# Side-chain swaps in an antibody against a nucleotidyltransferase domain protein

The site on this bacterial polymerase beta nucleotidyltransferase domain-containing protein posed a mixed chemical problem. A helix displayed aromatic and methionine side chains among charged and polar neighbours, so an antibody had to cover a greasy patch while giving the groups around it partners or access to water. All structures and effects reported here came from computational prediction, not measurement.

Target: MSIEDDLTQTVLAAYPDTQAIYLFGSWGTEDEWPTSDLDMAVLLPPKQAKDVNFWAWMDLAMRLEAIIHKKVDLLNVRQVSTVFQKEVIMADRRIYTGNEYAADEFEMLTLSFYQKLNQERAEILADGLQSGRFYL

Starting antibody Fv: VH: EVQLVQSGAEVKKPGASVKVSCKASGYDIRYFIMHWVRQAPGQGLEWIGGIYPSRGTAVYRRKFQGRVTMTADTSTSTVYMELSSLRSEDTAVYYCARQEGVNTRPVWGQGTLVTVSS VL: DVQVTQSPSSLSASVGDRVTITCRSSQSALYGNGRNYLSWYLHKPGKAPQLLIYEASTRASGVPDRFSGSGSGTDFTLTISSLQPEDFATYYCMQAGYEYITFGQGTKVEIK

Numbering is sequential along each chain and follows no antibody scheme. Binder residues carry VH or VL, and residues without a prefix belong to the target.

At the start, VH I33 and VH Y52 lay against W55 and M58, while VH H35, VH W47, VH V59 and VL I101 also surrounded the tryptophan. VH Y31 and VH R55 met the polar region around E65, and CDR-L1 ran along D51 to N53.

## Step 1: VH V102Y/VL L30I

In the VH V102Y/VL L30I variant, the predicted hold on the target was weaker than at the start. VH V102 had rested on A56, and VL L30 had only grazed D51. The variant could not be placed reliably, leaving no new contacts to explain the loss. Neither swap was kept.

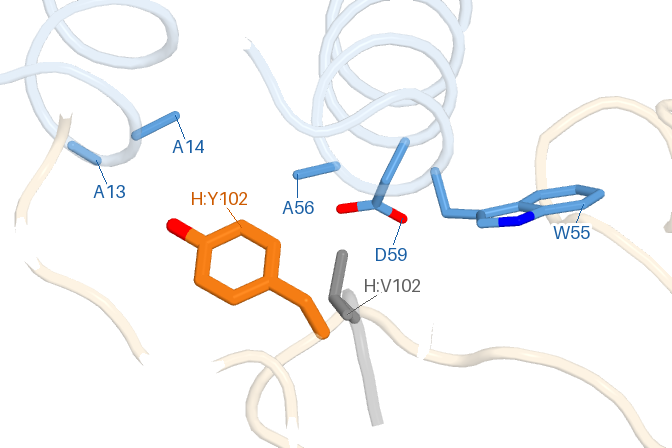
VH V102Y near W55, A56 and D59, with the old side chain gray, the new one orange and target residues blue. Here and below, any dashes link polar atoms that lie close in one sampled model; a bond that most other predictions lack is treated as absent in the text.

## Step 2: VH R55P/VL G32K

The computed outcome of VH R55P/VL G32K was a large loss of binding. VH R55 had formed a salt bridge with E65 and hydrogen-bonded to the V72 backbone, while VL G32 had bonded backbone to backbone with D51. No dependable pose emerged. Proline cannot replace arginine's polar bonds, and losing glycine may have strained CDR-L1. Both swaps were dropped.

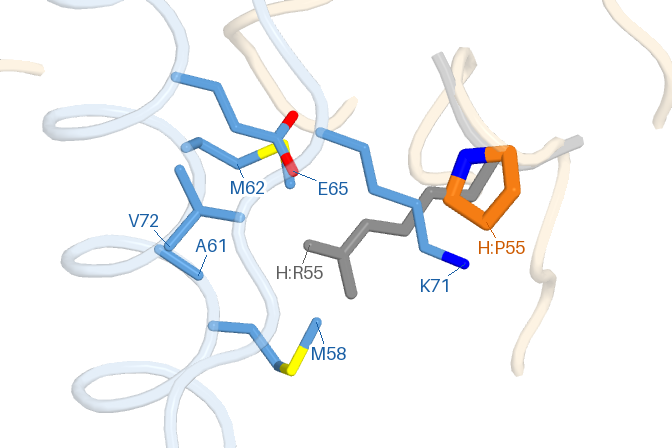
VH R55P laid onto the earlier pose, near M62, E65, K71 and V72.

## Step 3: VH I33Y/VL G97T

For VH I33Y/VL G97T, the prediction was a steep fall in affinity. VH I33 had nestled against W55, M58 and M62, and VL G97 had brushed N53 and W55. Both swaps added bulk near the tryptophan, but the pose was too uncertain to blame either. The starting design stayed.

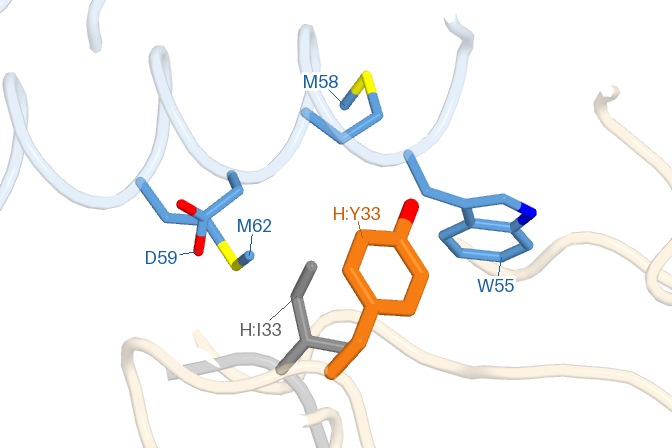
VH I33Y beside W55, M58, D59 and M62.

## Step 4: VH F32Y/VH V102Y

VH F32Y/VH V102Y left modelled binding about level with the best design so far. VH Y32 still lay against R63 and added a hydrogen bond to it. VH Y102 kept A56, reached A14 and made a backbone hydrogen bond to D59, while VH R55 lost M62. The pair was not kept, though this tolerance of VH V102Y cast suspicion on VL L30I in step 1.

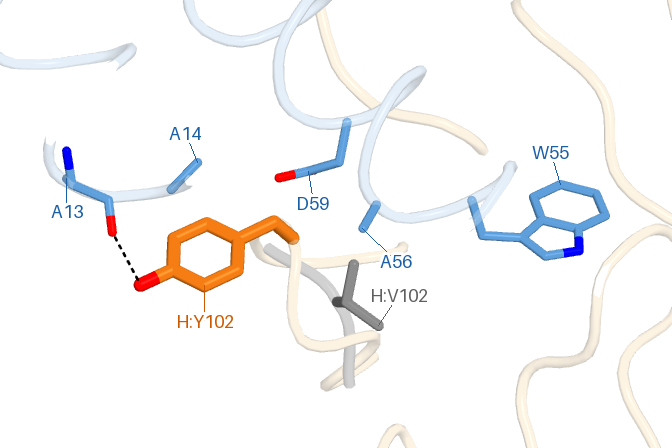
VH V102Y with A13, A14, W55, A56 and D59.

## Step 5: VH Y31S/VH Y52V

Introducing VH Y31S/VH Y52V sharply lowered predicted affinity. VH Y31 had leaned on E65 and A66, and VH Y52 on F54, W55 and M58. The variant's placement was unresolved. Lost packing from one ring or both was a plausible cause, and the pair was discarded.

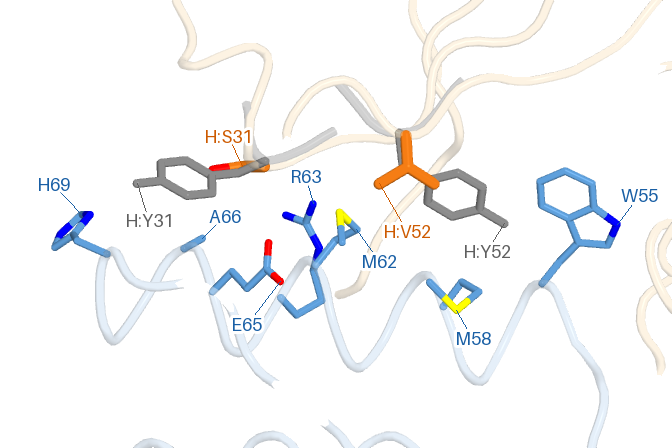
VH Y31S/VH Y52V laid onto the earlier pose, near W55, M58, E65 and A66.

## Step 6: VH I33N/VL L30I

In the VH I33N/VL L30I variant, the modelled grip was far weaker. No trustworthy pose showed what replaced the contacts of VH I33 with W55, M58 and M62. A small polar amide probably suited that greasy surface poorly, although VL L30I, beside D51, had also figured in an earlier loss. Neither went forward.

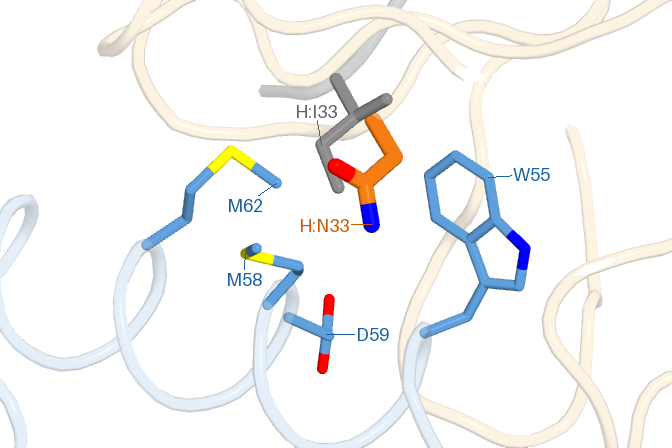
VH I33N next to W55, M58, D59 and M62.

## Step 7: VH E100D/VL Y31V

The outcome of VH E100D/VL Y31V was no real change in predicted binding. VH E100 had skimmed D59, whereas the shorter aspartate formed a salt bridge with R63. VL V31 retained the tyrosine's contacts with D51 and N53 but lost V52. The effects may have cancelled, or both been small, and the pair was set aside.

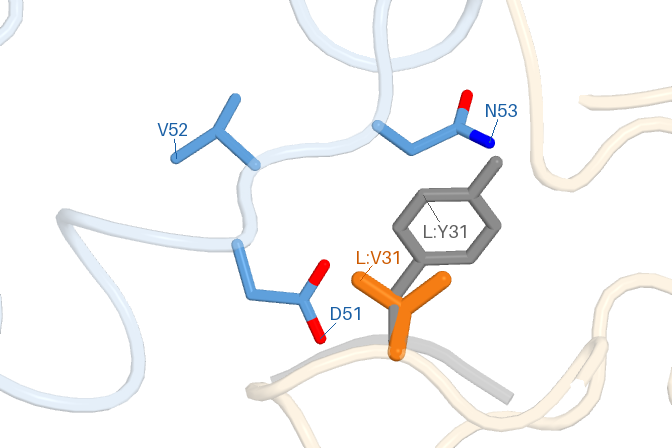
VL Y31V alongside D51, V52 and N53.

## Step 8: VH S54K/VL R35L

For VH S54K/VL R35L, a large loss of affinity was predicted. VH S54 had hydrogen-bonded to E65, and VL R35 to the backbone of A13 and A14. Leucine's side chain cannot donate such bonds, which offered one explanation, though no reliable pose was available to support it. The start remained the best design so far.

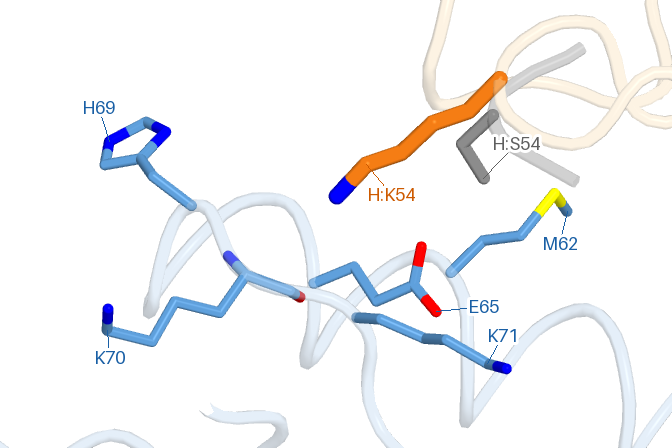
VH S54K near E65, H69, K70 and K71.

## Step 9: VH Y52N/VL N33D

VH Y52N/VL N33D put computed binding far above the best design so far. VH N52 gave up the ring's packing against F54, W55 and M58 and only grazed M62. VL D33 kept Y15 and added Q48. Elsewhere, VH R55 gained a salt bridge with D73 but left M62, and hydrogen bonds from VH S54 to E65 and VL E99 to W55 disappeared.

Removing the ring may have let the loops settle differently, but the contacts did not explain so large a gain or separate the swaps. Both were carried forward.

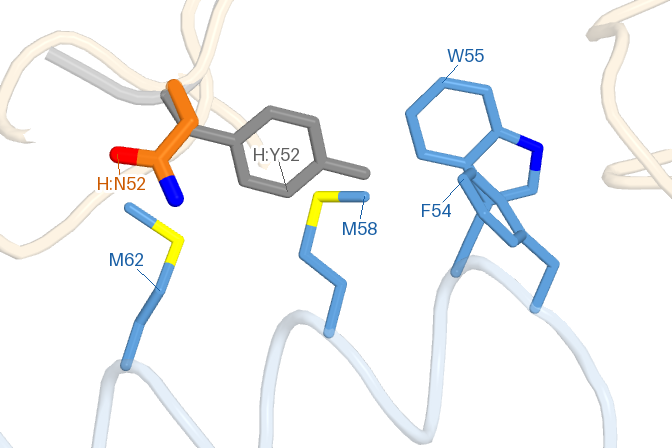
VH Y52N with F54, W55, M58 and M62.

## Step 10: VH F32Y/VL Y100T

Introducing VH F32Y/VL Y100T raised predicted affinity. VH Y32 rested on R63 as phenylalanine had. VL Y100 had scarcely reached W55, whereas VL T100 made a backbone hydrogen bond to it, and VL Y98 now met F54. The smaller residue may have helped seat CDR-L3, though it was not tested alone. Both swaps joined the best design so far.

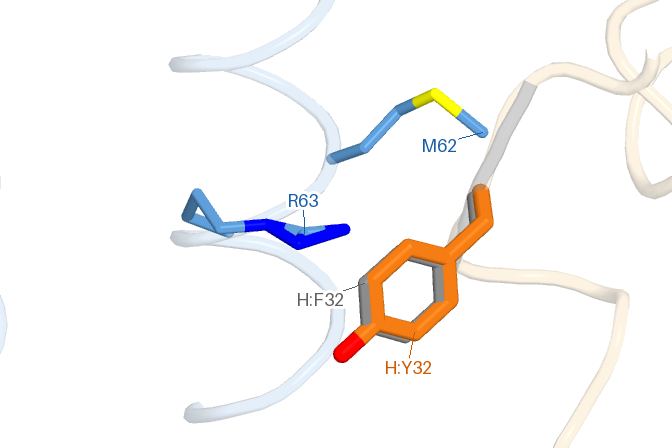
VH F32Y beside M62 and R63.

## Step 11: VH Y31A/VH R55I

In the VH Y31A/VH R55I variant, the expected hold was much weaker. Alanine gave up the tyrosine's packing against E65 and A66, along with hydrogen bonds to R63 and H69. Isoleucine still touched K71 but lost the salt bridges to E65 and D73 and the bond to V72. This polar edge appeared to need long side chains with bonding groups. Neither swap was retained.

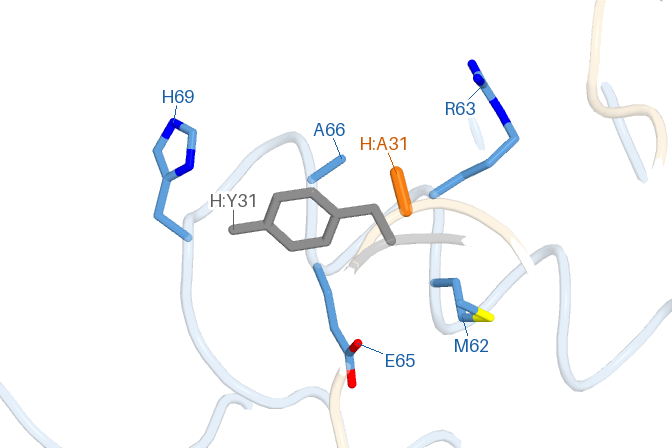
VH Y31A near R63, E65, A66 and H69.

## Step 12: VH S54G/VH T104V

The modelled outcome of VH S54G/VH T104V was essentially unchanged binding. Glycine lost only the serine's marginal contacts with E65 and K71, and VH position 104 had no lasting contact before or after. VH N52 settled against M62. So little rearrangement fitted the flat result, and the pair was not adopted.

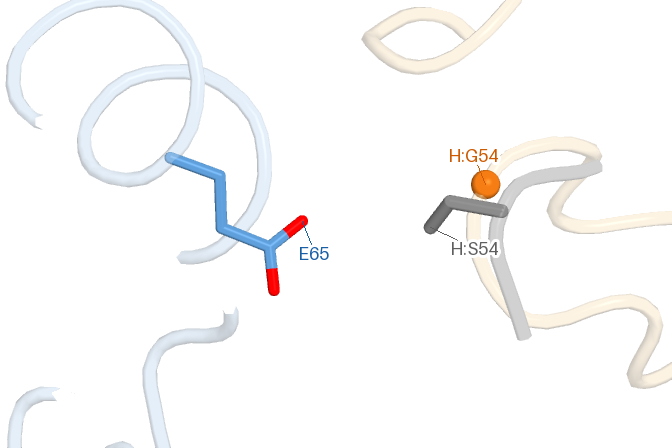
VH S54G near E65.

## Step 13: VH T104V/VH P106L

For VH T104V/VH P106L, the prediction was a gain in affinity. Neither position had engaged the target consistently, and afterwards only VH V104 brushed W55. However, VH Q99 gained a hydrogen bond to the W55 backbone, and VH V102 gained packing with A56 and a backbone bond to D59, while VL A96 lost W55.

Given step 12, replacing the rigid proline may have reshaped CDR-H3, alone or together with the valine. Both swaps were kept.

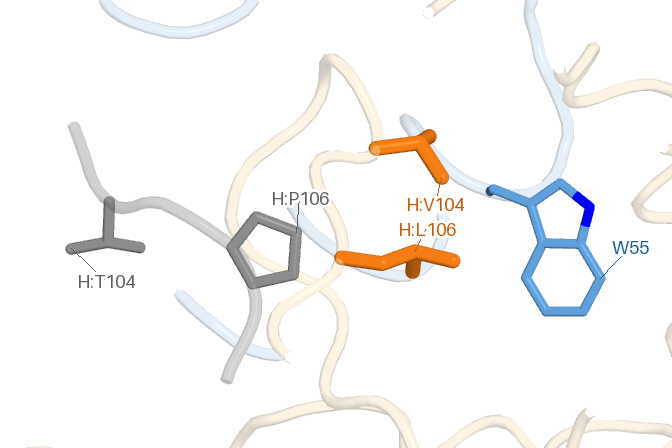
VH T104V/VH P106L with W55, the old binder laid onto the new pose.

## Step 14: VL G32P/VL A96F

VL G32P/VL A96F took predicted binding below the best design so far. Proline touched K47, Q48 and D51 but lost glycine's backbone bonds to D51, and VL D33 lost Y15. VL F96 preserved the backbone bond to N53 and added contact with W55. Proline has no backbone NH to donate, and the extra packing apparently did not compensate. The pair was dropped.

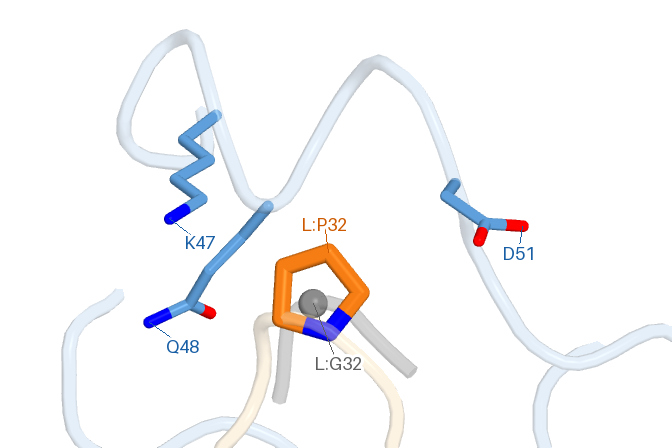
VL G32P beside K47, Q48 and D51.

## Step 15: VH S54R/VL Y98V

Introducing VH S54R/VL Y98V kept computed affinity about the same. Where serine had hardly reached E65, arginine formed a salt bridge, also lying against K70 and K71 and bonding to the K70 backbone. However, VL V98 lost the tyrosine's contact with F54, and VH Y31 lost its bond to H69. Gains and losses may have balanced, and neither swap was kept.

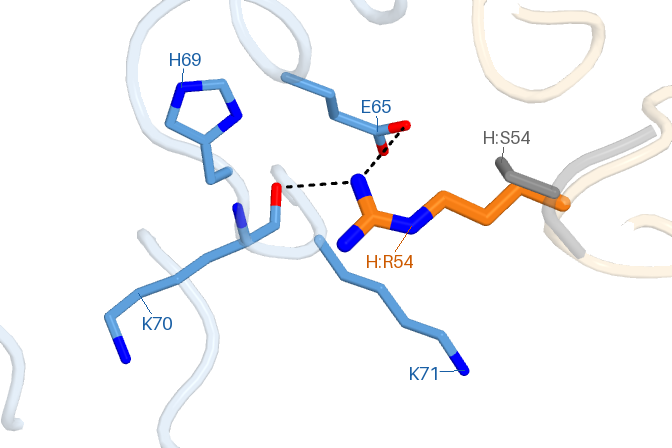
VH S54R with E65, H69, K70 and K71.

## Step 16: VH I33Y/VL G97N

In the VH I33Y/VL G97N variant, the predicted hold was roughly unchanged. Tyrosine covered W55, M58 and M62 as isoleucine had, and asparagine preserved glycine's backbone bond to W55. The loss in step 3 therefore probably reflected the branched threonine at VL position 97 or the earlier surroundings, which included VH Y52. The pair was not carried forward.

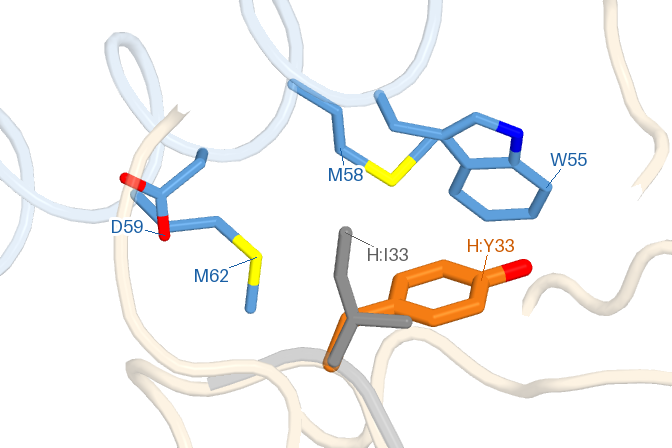
VH I33Y among W55, M58, D59 and M62.

## The resulting design and the target's preferences

The overall best came from step 13 and was predicted to bind far better than the start. It carried VH F32Y/Y52N/T104V/P106L and VL N33D/Y100T.

Final sequence: VH: EVQLVQSGAEVKKPGASVKVSCKASGYDIRYYIMHWVRQAPGQGLEWIGGINPSRGTAVYRRKFQGRVTMTADTSTSTVYMELSSLRSEDTAVYYCARQEGVNVRLVWGQGTLVTVSS VL: DVQVTQSPSSLSASVGDRVTITCRSSQSALYGDGRNYLSWYLHKPGKAPQLLIYEASTRASGVPDRFSGSGSGTDFTLTISSLQPEDFATYYCMQAGYETITFGQGTKVEIK

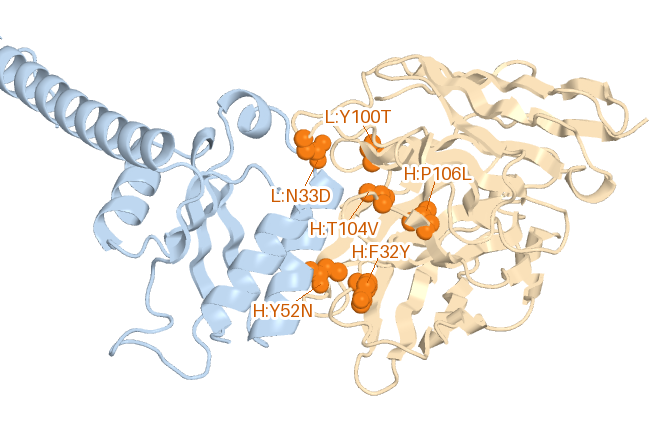
The final complex, with the target pale blue, the binder pale orange and side chains that differ from the start as orange spheres.

The predictions favored hydrophobic cover over F54, W55, M58 and M62, with isoleucine or, in the final setting, tyrosine at VH position 33. VH H35, VH W47 and VL I101 also lined W55 but were never varied. At the polar edges, they favored tyrosines at VH positions 31 and 32 near R63, an arginine at VH 55 for E65 and V72, a glycine at VL 32 for D51, and an arginine at VL 35 for the A14 backbone.

Predicted gains came with small polar residues at VH 52, VL 33 and VL 100, and aliphatic ones at VH 104 and VH 106, each time alongside new contacts made by other residues. An added salt bridge did not guarantee a gain. Because swaps came in pairs, individual roles remained inferences, but the predictions argued against shrinking VH Y31, removing either arginine, replacing VL G32, or introducing VH I33N, VL L30I or VL G97T.